Reshaping a nanobody against a HEAT repeat protein

The starting design is a 118-residue nanobody set against a largely helical face of a HEAT repeat domain-containing protein from Aquificota.

Target sequence: MDFDDKLILGLKNPITQTRMFVIELIGRRRVEKAVEHLCQLARDSEDTYELVTIFNALHAIGAQGALECMKELADRKNNHILKKHIEQLLG

Starting design: QVQLVESGGGLVRPGGSLRLSCAASGSSFEVLIMGWYRQAPGKQRELVARIFIDGGTDYADSVKGRFTISRDNAKNAVYLQMNSLKPEDTAVYYCNAFVFRDDFAVYWGQGTQVTVSS

Folding the sequences together gives this model.
Amino acid sequence: MDFDDKLILGLKNPITQTRMFVIELIGRRRVEKAVEHLCQLARDSEDTYELVTIFNALHAIGAQGALECMKELADRKNNHILKKHIEQLLG
Amino acid sequence: QVQLVESGGGLVRPGGSLRLSCAASGSSFEVLIMGWYRQAPGKQRELVARIFIDGGTDYADSVKGRFTISRDNAKNAVYLQMNSLKPEDTAVYYCNAFVFRDDFAVYWGQGTQVTVSS
Repeated sequence: MDFDDKLILGLKNPITQTRMFVIELIGRRRVEKAVEHLCQLARDSEDTYELVTIFNALHAIGAQGALECMKELADRKNNHILKKHIEQLLG
Repeated sequence: QVQLVESGGGLVRPGGSLRLSCAASGSSFEVLIMGWYRQAPGKQRELVARIFIDGGTDYADSVKGRFTISRDNAKNAVYLQMNSLKPEDTAVYYCNAFVFRDDFAVYWGQGTQVTVSS
């Protein structure tokens, strides 16, 4: 199991602060194989700070699947802070 | 199991300098991110600077050009050089580390007071 696989497992960590750092490091390392895992976490989350953190990571990865996920979830979440944030990222 | 030990805080006049140090002690862990947060009375804790294991850095806009973060991987230590200090920099400064051993974990230091006053 490589380090990026360990990061992906870390997305399930119950401690929110730990999970935020995992998400940030996934984005910084541009872990493309994490995109679908990040998207699923975002679908299940109602935490605005977590959603913003996930979108920053997806944007940093920049793969087509990441961009599609961000646009889909921005429309679905009905969260004005998140929508404003994604407009600034894609801007 | 990981302990963060901070030092270097104190009282300084505006325009002065301080150097904060923080070392992570314990056994068999890898430090992925280390950094400094600060909290002034009545305010929320905010990021000041952080450094990643690959050497990349993030700085708060209010400290760019004045503060420099660095790390010593062999010692698991992080340093914050604070130049051109302003009264607005007065706060308790907390060391923070994101580590891996068997799982990911976040640790905080106890904080060190920095006071910038005439």

Numbering is sequential along each chain, not by an antibody scheme. The binder's CDR3 lies across the target's Phe3, Lys6, Leu7, Gly10, Gln17, Thr18, Phe21 and Val22. CDR1 meets target Phe3, Phe21 and Leu25, CDR2 forms salt bridges with target Glu24 and Arg28, and framework Trp108 hydrogen-bonds to target Gln17.

Every structure and outcome here comes from computation, not from an assay. Each candidate makes replacements in the best design so far and is compared with it.

1. Problem: The binder's Asp54 pairs with target Arg28, Phe98 rests on target Phe21 and Val22, and Asp103 grazes target Asn13. How would Asp54 to Gln, Phe98 to Trp and Asp103 to Lys change predicted engagement? Solution: They weaken it greatly, leaving no reliable pose. Lost charge pairing or crowding by the larger ring could be responsible. The starting design stays.

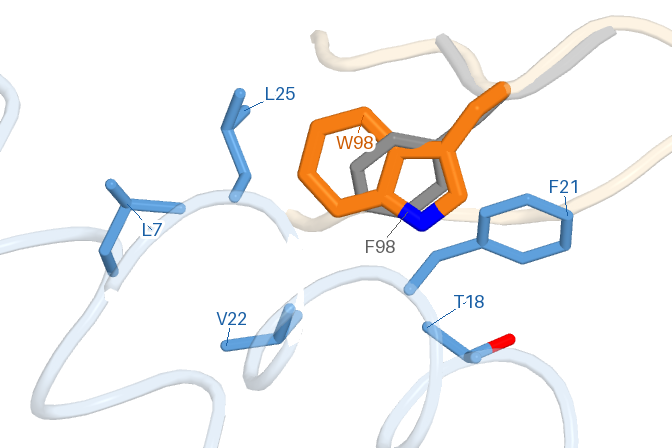
Phe98 to Trp overlaid on the earlier pose, with the old side chain gray, the new one orange and target residues, including Phe21 and Val22, blue. Each close-up shows one of several predicted models, with close polar atoms joined by dashes; only those that persist from model to model count as bonds in the text.

2. Problem: The binder's Arg50 and Asp54 form salt bridges with target Glu24 and Arg28, while Ala105 brushes target Thr18. Do Arg50 to Ser, Asp54 to Arg and Ala105 to Pro make a better or worse predicted binder? Solution: A far worse one, with no dependable placement, so it is dropped. Removing both charge pairs and facing arginine with arginine probably hurts, although proline may contribute.

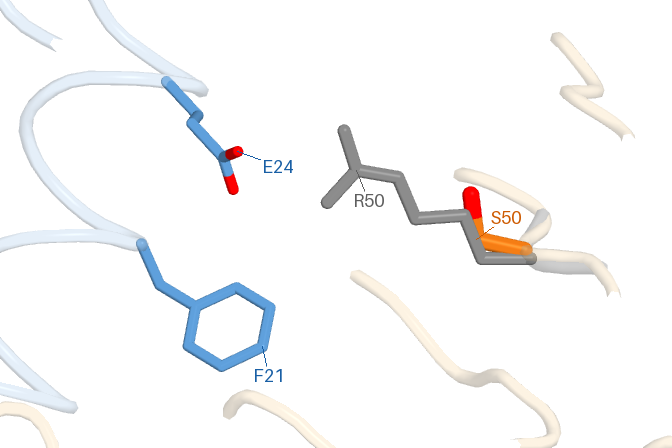
Arg50 to Ser overlaid on the earlier pose, near target Phe21 and Glu24.

3. Problem: The binder's Asn96 and Asp103 only skim target Phe21 and Asn13, respectively. With Asn96 to Val and Asp103 to Pro, is predicted binding increased, decreased or unchanged? Solution: Decreased, and neither is kept. Val96 settles against target Phe21, while Pro103 remains peripheral. The contacts do not explain the loss; proline may constrain the loop.

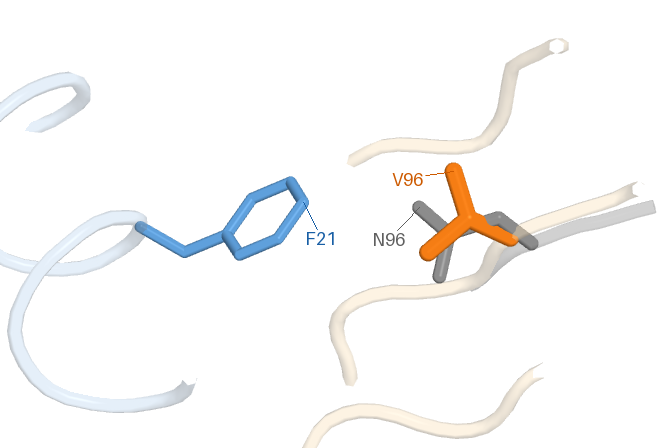
Asn96 to Val beside target Phe21.

4. Problem: The binder's Ile33 touches target Phe21, Phe52 lies against target Arg28, and Phe98 covers target Phe21 and Val22. After Ile33 to Trp, Phe52 to Tyr and Phe98 to Trp, does predicted binding go down? Solution: Yes, steeply, and no trustworthy pose emerges. Two tryptophans may overfill the space around target Phe21, but no replacement is isolated. The candidate is discarded.

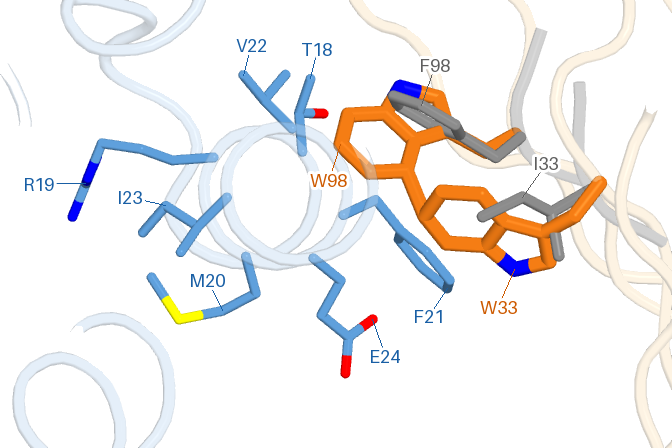
Phe98 to Trp and Ile33 to Trp overlaid on the earlier pose, around target Phe21 and Val22.

5. Problem: The binder's Asn96 hardly reaches target Phe21. How would Asn96 to Phe alone change predicted engagement? Solution: It strengthens it. Phe96 sits against target Phe21, and the binder's Phe98 adds contacts with target Thr18 and Leu25, although Trp108 loses its hold on target Gln17. A fuller aromatic cluster likely outweighs that lost hydrogen bond. This becomes the best design so far.

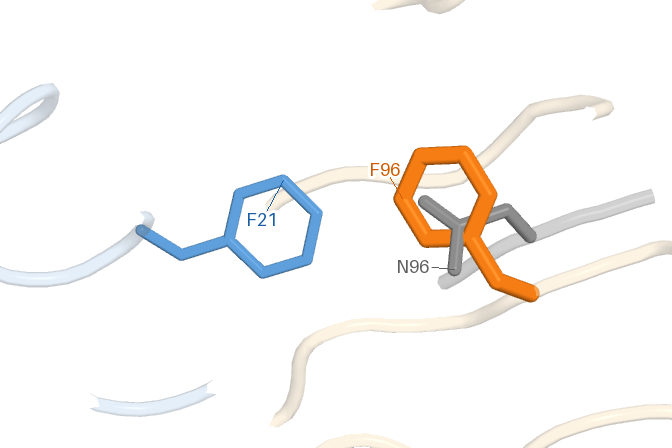
Asn96 to Phe beside target Phe21.

6. Problem: The binder's Ile33 now touches target Phe21 and Leu25, Phe98 spans target Thr18, Phe21, Val22 and Leu25, and Asp103 grazes target Asn13. Do Ile33 to Met, Phe98 to Ser and Asp103 to Glu give a better or worse predicted binder? Solution: A much worse one, whose position is uncertain. Small, polar serine probably leaves the hydrophobic patch uncovered, though its companions may share the blame. None is kept.

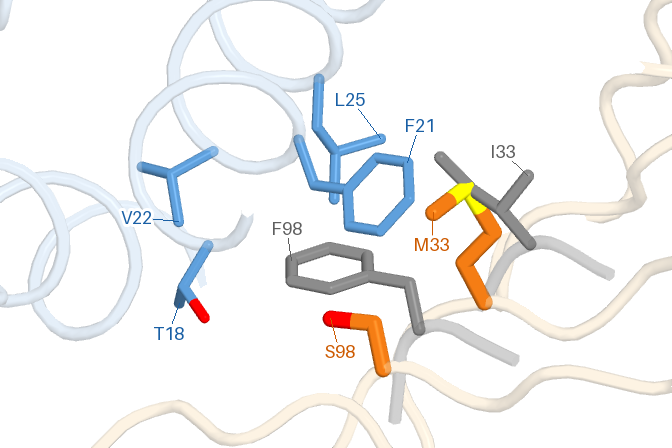
Phe98 to Ser and Ile33 to Met near target Thr18, Phe21, Val22 and Leu25.

7. Problem: The binder's Phe98 covers target Thr18, Phe21, Val22 and Leu25. With Phe98 to Thr alone, is predicted binding increased, decreased or unchanged? Solution: Sharply decreased, with no credible pose. This single replacement is enough to undo the modelled interface, suggesting that the patch needs the size and shape of the phenyl ring. Phe98 stays.

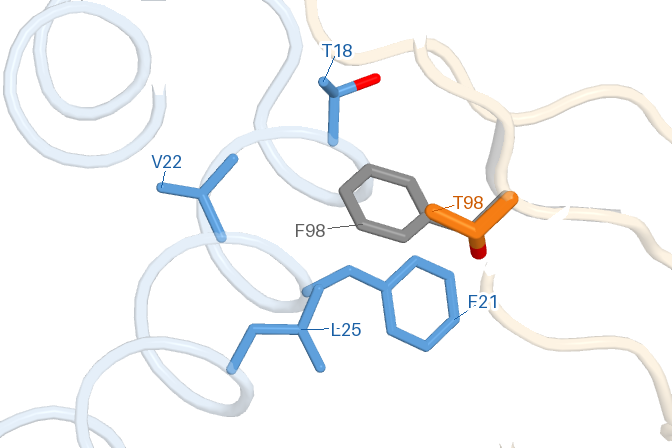
Phe98 to Thr overlaid on the earlier pose, near target Thr18, Phe21, Val22 and Leu25.

8. Problem: The binder's Leu32 lies against target Phe3 and Leu25. After Leu32 to Val, does predicted binding go down? Solution: Yes. Val32 keeps both partners, the binder's Asp103 and Phe104 backbone gain hydrogen bonds to target Asn13, and Val106 leaves target Thr18. The contacts offer no clear explanation, though shorter valine may fit less snugly. Leucine is retained.

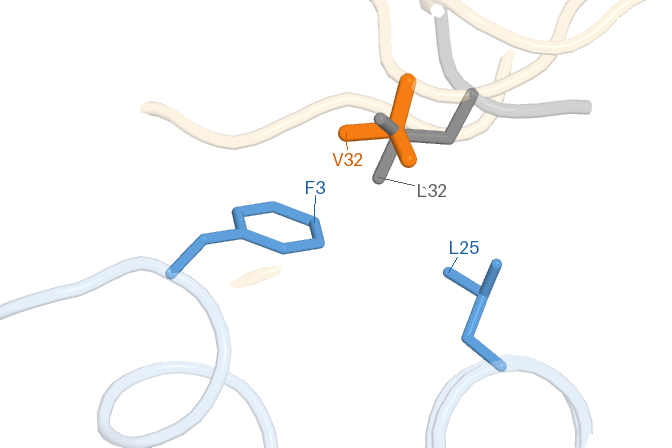
Leu32 to Val beside target Phe3 and Leu25.

9. Problem: The binder's Arg50 pairs with target Glu24, and Phe98 covers the patch around target Phe21. How would Arg50 to Asn and Phe98 to Lys change predicted engagement? Solution: They weaken it severely and are rejected. Asn50 scarcely reaches target Glu24, which now has the binder's like-charged Asp58 nearby. Lys98 contacts only target Phe21, which the binder's Phe96 no longer touches. Charge pairing and hydrophobic fit both seem to suffer.

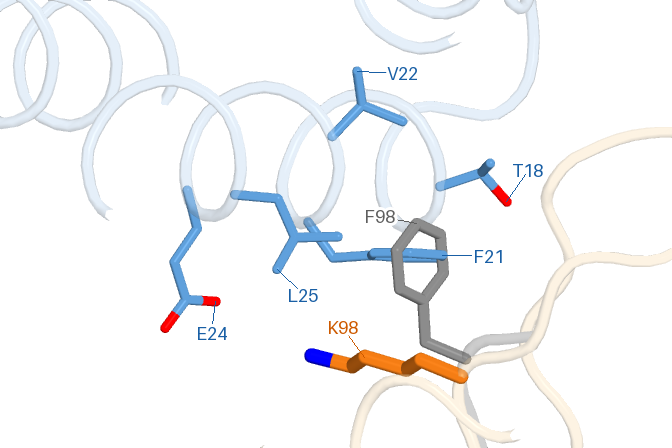
Phe98 to Lys near target Phe21, Val22 and Leu25.

10. Problem: The binder's Ile33 and Phe98 share target Phe21 and Leu25, while Phe52 touches target Leu25 and Arg28. Do Ile33 to Val, Phe52 to Gln and Phe98 to Gln make a better or worse predicted binder? Solution: A far worse one that cannot be placed reliably. Together they strip away nonpolar surface, the likely cause. The candidate is set aside.

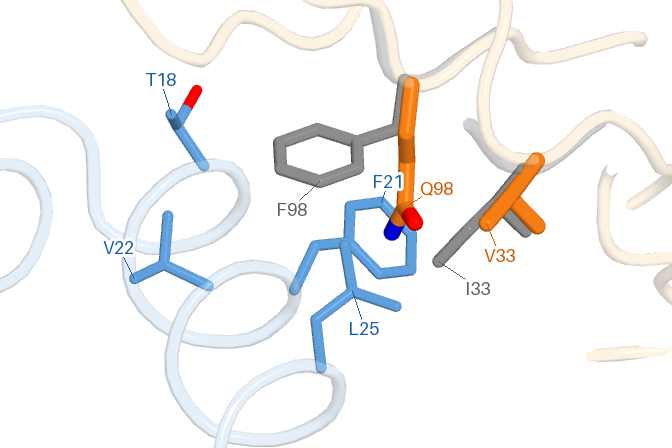
Phe98 to Gln and Ile33 to Val overlaid on the earlier pose, near target Phe21 and Leu25.

11. Problem: The binder's Leu32 touches target Phe3 and Leu25, and Phe104 nestles among target Phe3, Lys6, Leu7, Gly10 and Val22. With Leu32 to Ile and Phe104 to Ala, is predicted binding increased, decreased or unchanged? Solution: Greatly decreased, so both are dropped. The binder shifts: Ile32 meets target Phe3 and Lys6, while Ala104 touches target Leu9 and hydrogen-bonds through its backbone to target Asn13. The salt bridge to target Arg28 breaks. Emptying the pocket plausibly removes an anchor, though Ile32 may also matter.

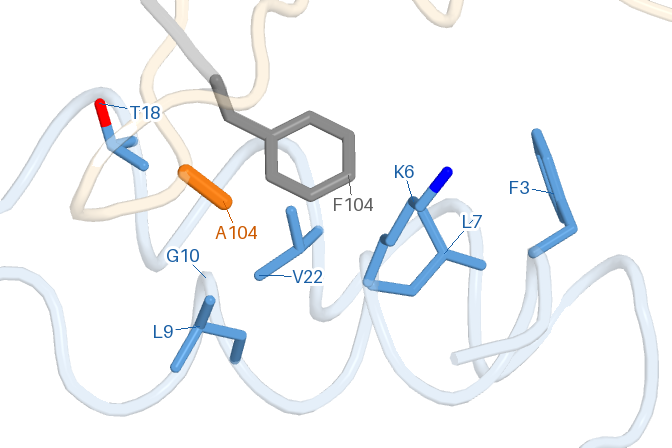
Phe104 to Ala among target Phe3, Lys6, Leu7, Leu9, Gly10 and Val22.

12. Problem: The binder's Phe52 rests on target Leu25 and Arg28, Phe96 meets target Phe21, and Asp103 brushes target Asn13. After Phe52 to Ser, Phe96 to Trp and Asp103 to Asn, does predicted binding go down? Solution: Yes, a long way. Trp96 keeps target Phe21 and Asn103 hydrogen-bonds to target Asn13, but the pose moves, Ser52 only skims target Phe3, and the salt bridge to target Arg28 disappears. A peripheral hydrogen bond apparently cannot compensate. Nothing carries forward.

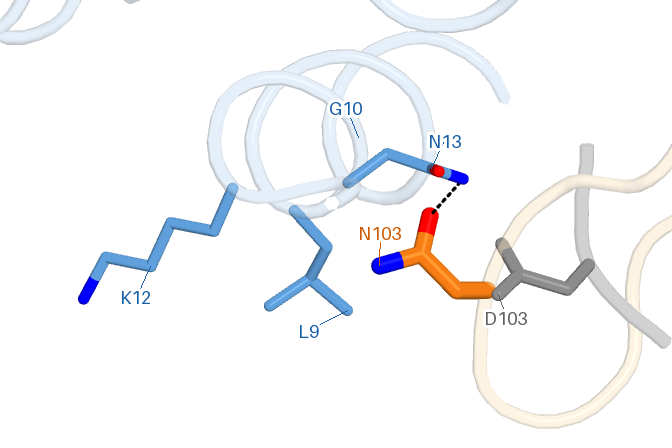
Asp103 to Asn near target Lys12 and Asn13.

13. Problem: The binder's Gly56 makes only glancing contact with target Arg28. How would Gly56 to Ile change predicted engagement? Solution: It weakens it, even though Ile56 now leans on target Arg28. That contact does not explain the decline; a branched side chain may suit this loop poorly. The replacement is dropped.

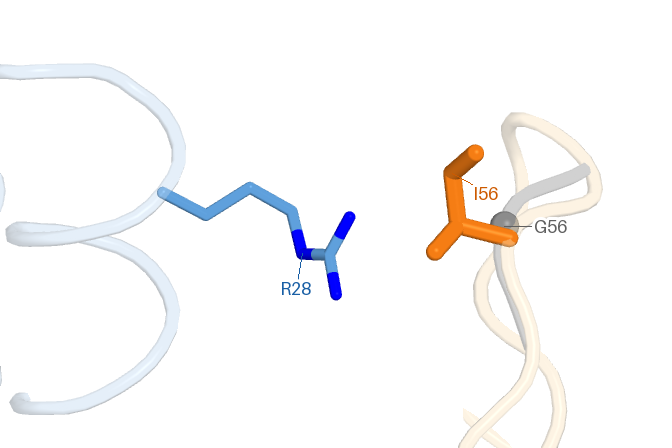
Gly56 to Ile beside target Arg28.

14. Problem: The binder's Gly56 grazes target Arg28, and Val106 touches target Gln17, Thr18 and Phe21. Do Gly56 to Tyr and Val106 to Ile make a better or worse predicted binder? Solution: A better one. Tyr56 lies against target Arg28, and Ile106 retains target Gln17 and Phe21. The binder's Phe52 gains target Glu24 and Phe100 gains target Phe3, while Phe98 loses target Val22. A flat ring may suit arginine better than isoleucine does, but neither replacement can claim the gain alone. Both enter the best design so far.

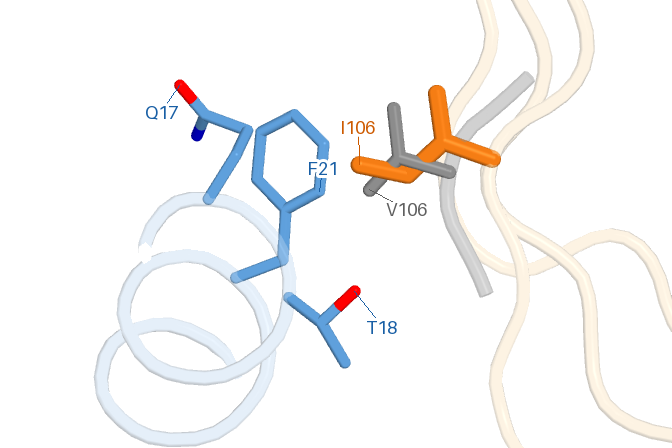
Val106 to Ile beside target Gln17, Thr18 and Phe21.

15. Problem: The binder's Leu32 touches target Phe3 and Leu25, Phe98 covers target Thr18, Phe21 and Leu25, and Phe104 fills the pocket by target Gly10. With Leu32 to Trp, Phe98 to Arg and Phe104 to Tyr, is predicted binding increased, decreased or unchanged? Solution: Heavily decreased, with no convincing pose. Added bulk, charge and a hydroxyl could each disturb these largely nonpolar sites. All are discarded.

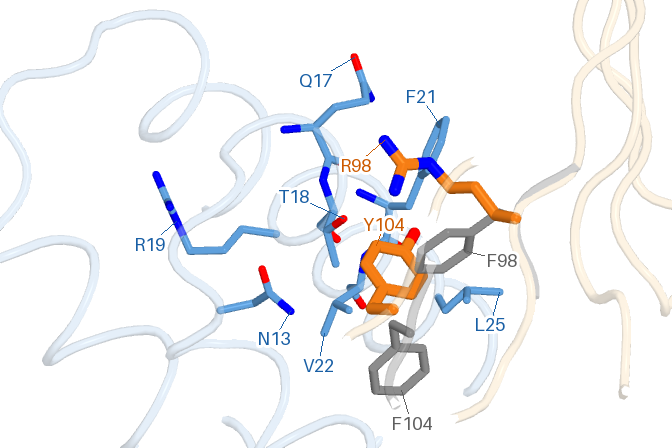
Phe104 to Tyr and Phe98 to Arg overlaid on the earlier pose, near target Thr18, Phe21 and Val22.

16. Problem: The binder's Tyr56 rests on target Arg28, and Phe98 on target Thr18, Phe21 and Leu25. After Tyr56 to Trp and Phe98 to Tyr, does predicted binding go down? Solution: Yes, drastically. Trp56 reaches target Arg28 and Arg29, and Tyr98 touches target Phe21 and Val22, but the pose shifts and the binder's Phe52 loses target Glu24 and Arg28. Either the extra hydroxyl or the larger ring might displace the binder. Neither is adopted.

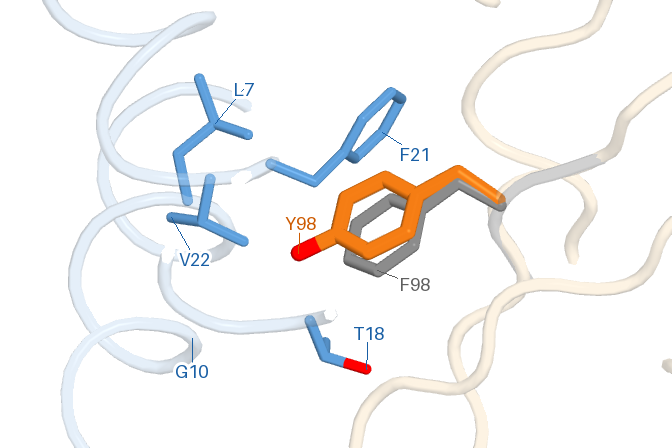
Phe98 to Tyr near target Phe21 and Val22, with the old binder overlaid on the new pose.

17. Problem: The binder's Asp54 forms a salt bridge with target Arg28. How would Asp54 to Ile change predicted engagement? Solution: It weakens it greatly. Ile54 still touches target Arg28 but cannot pair with its charge, suggesting that the negative charge is what counts here. Asp54 stays.

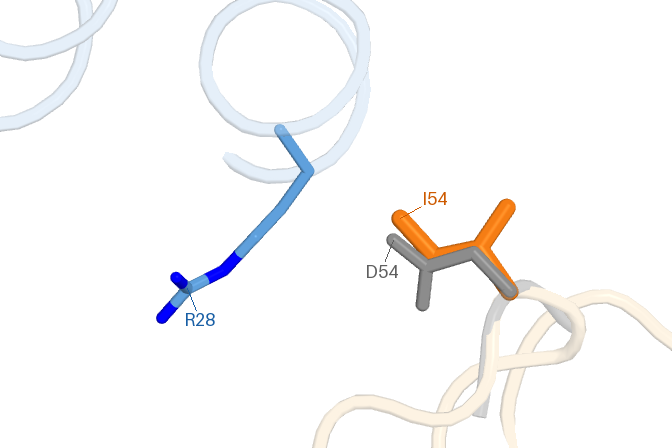
Asp54 to Ile beside target Arg28.

18. Problem: The binder's Phe100 touches target Phe3 and Lys6, while Arg101 and Ala105 have no lasting target contacts. Do Phe100 to Leu, Arg101 to Asp and Ala105 to Ser make a better or worse predicted binder? Solution: A better one, and all are kept. Leu100 retains only target Phe3, Asp101 and Ser105 form no steady contacts, and the binder's Asp54 now lies snugly against target Arg28. The contacts leave the gain largely unexplained; less positive charge near target Lys6 might help, but no replacement is isolated.

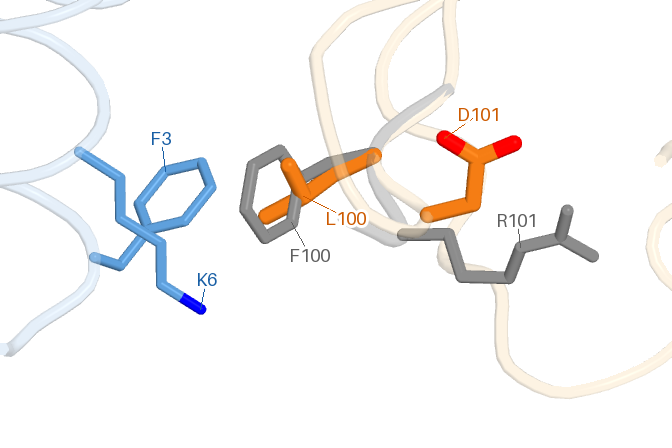
Phe100 to Leu and Arg101 to Asp, shown with target Phe3 and Lys6.

Candidate 18 is the best overall, with a confidently modelled interface and far better predicted binding than the start. It carries Gly56 to Tyr, Asn96 to Phe, Phe100 to Leu, Arg101 to Asp, Ala105 to Ser and Val106 to Ile.

Final design: QVQLVESGGGLVRPGGSLRLSCAASGSSFEVLIMGWYRQAPGKQRELVARIFIDGYTDYADSVKGRFTISRDNAKNAVYLQMNSLKPEDTAVYYCFAFVLDDDFSIYWGQGTQVTVSS

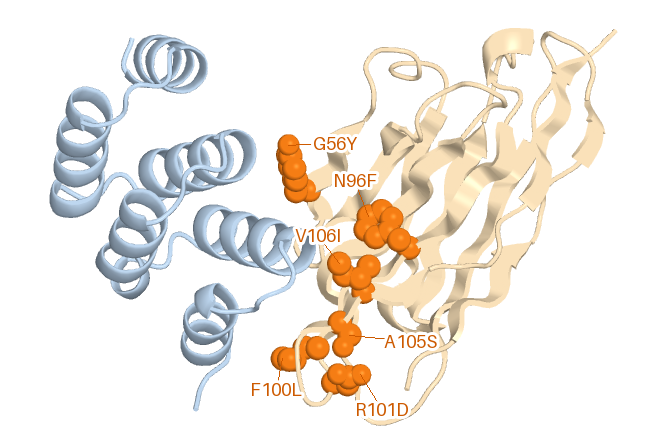
The final complex, with the target pale blue, the binder pale orange and side chains that differ from the start as orange spheres.

For this target, the predictions favor a fitted hydrophobic center beside paired charges. Around target Phe21 and Leu25, they favor phenylalanine at binder positions 96 and 98, supported by Leu32, Ile33 and Ile106. The binder's Phe104 fills the pocket by target Leu7 and Gly10, although it is never replaced alone. At target Arg28, they favor the binder's negatively charged Asp54, flanked by aromatic Phe52 and Tyr56. Binder Arg50 supplies the positive partner for target Glu24, though its evidence also comes from combined replacements.

The predictions disfavor shortening binder Leu32, placing isoleucine at 54 or 56, and giving up the salt bridges. Above all, they argue against replacing the binder's Phe98: every candidate that does so fares far worse, whether the substitute is smaller, charged or another aromatic.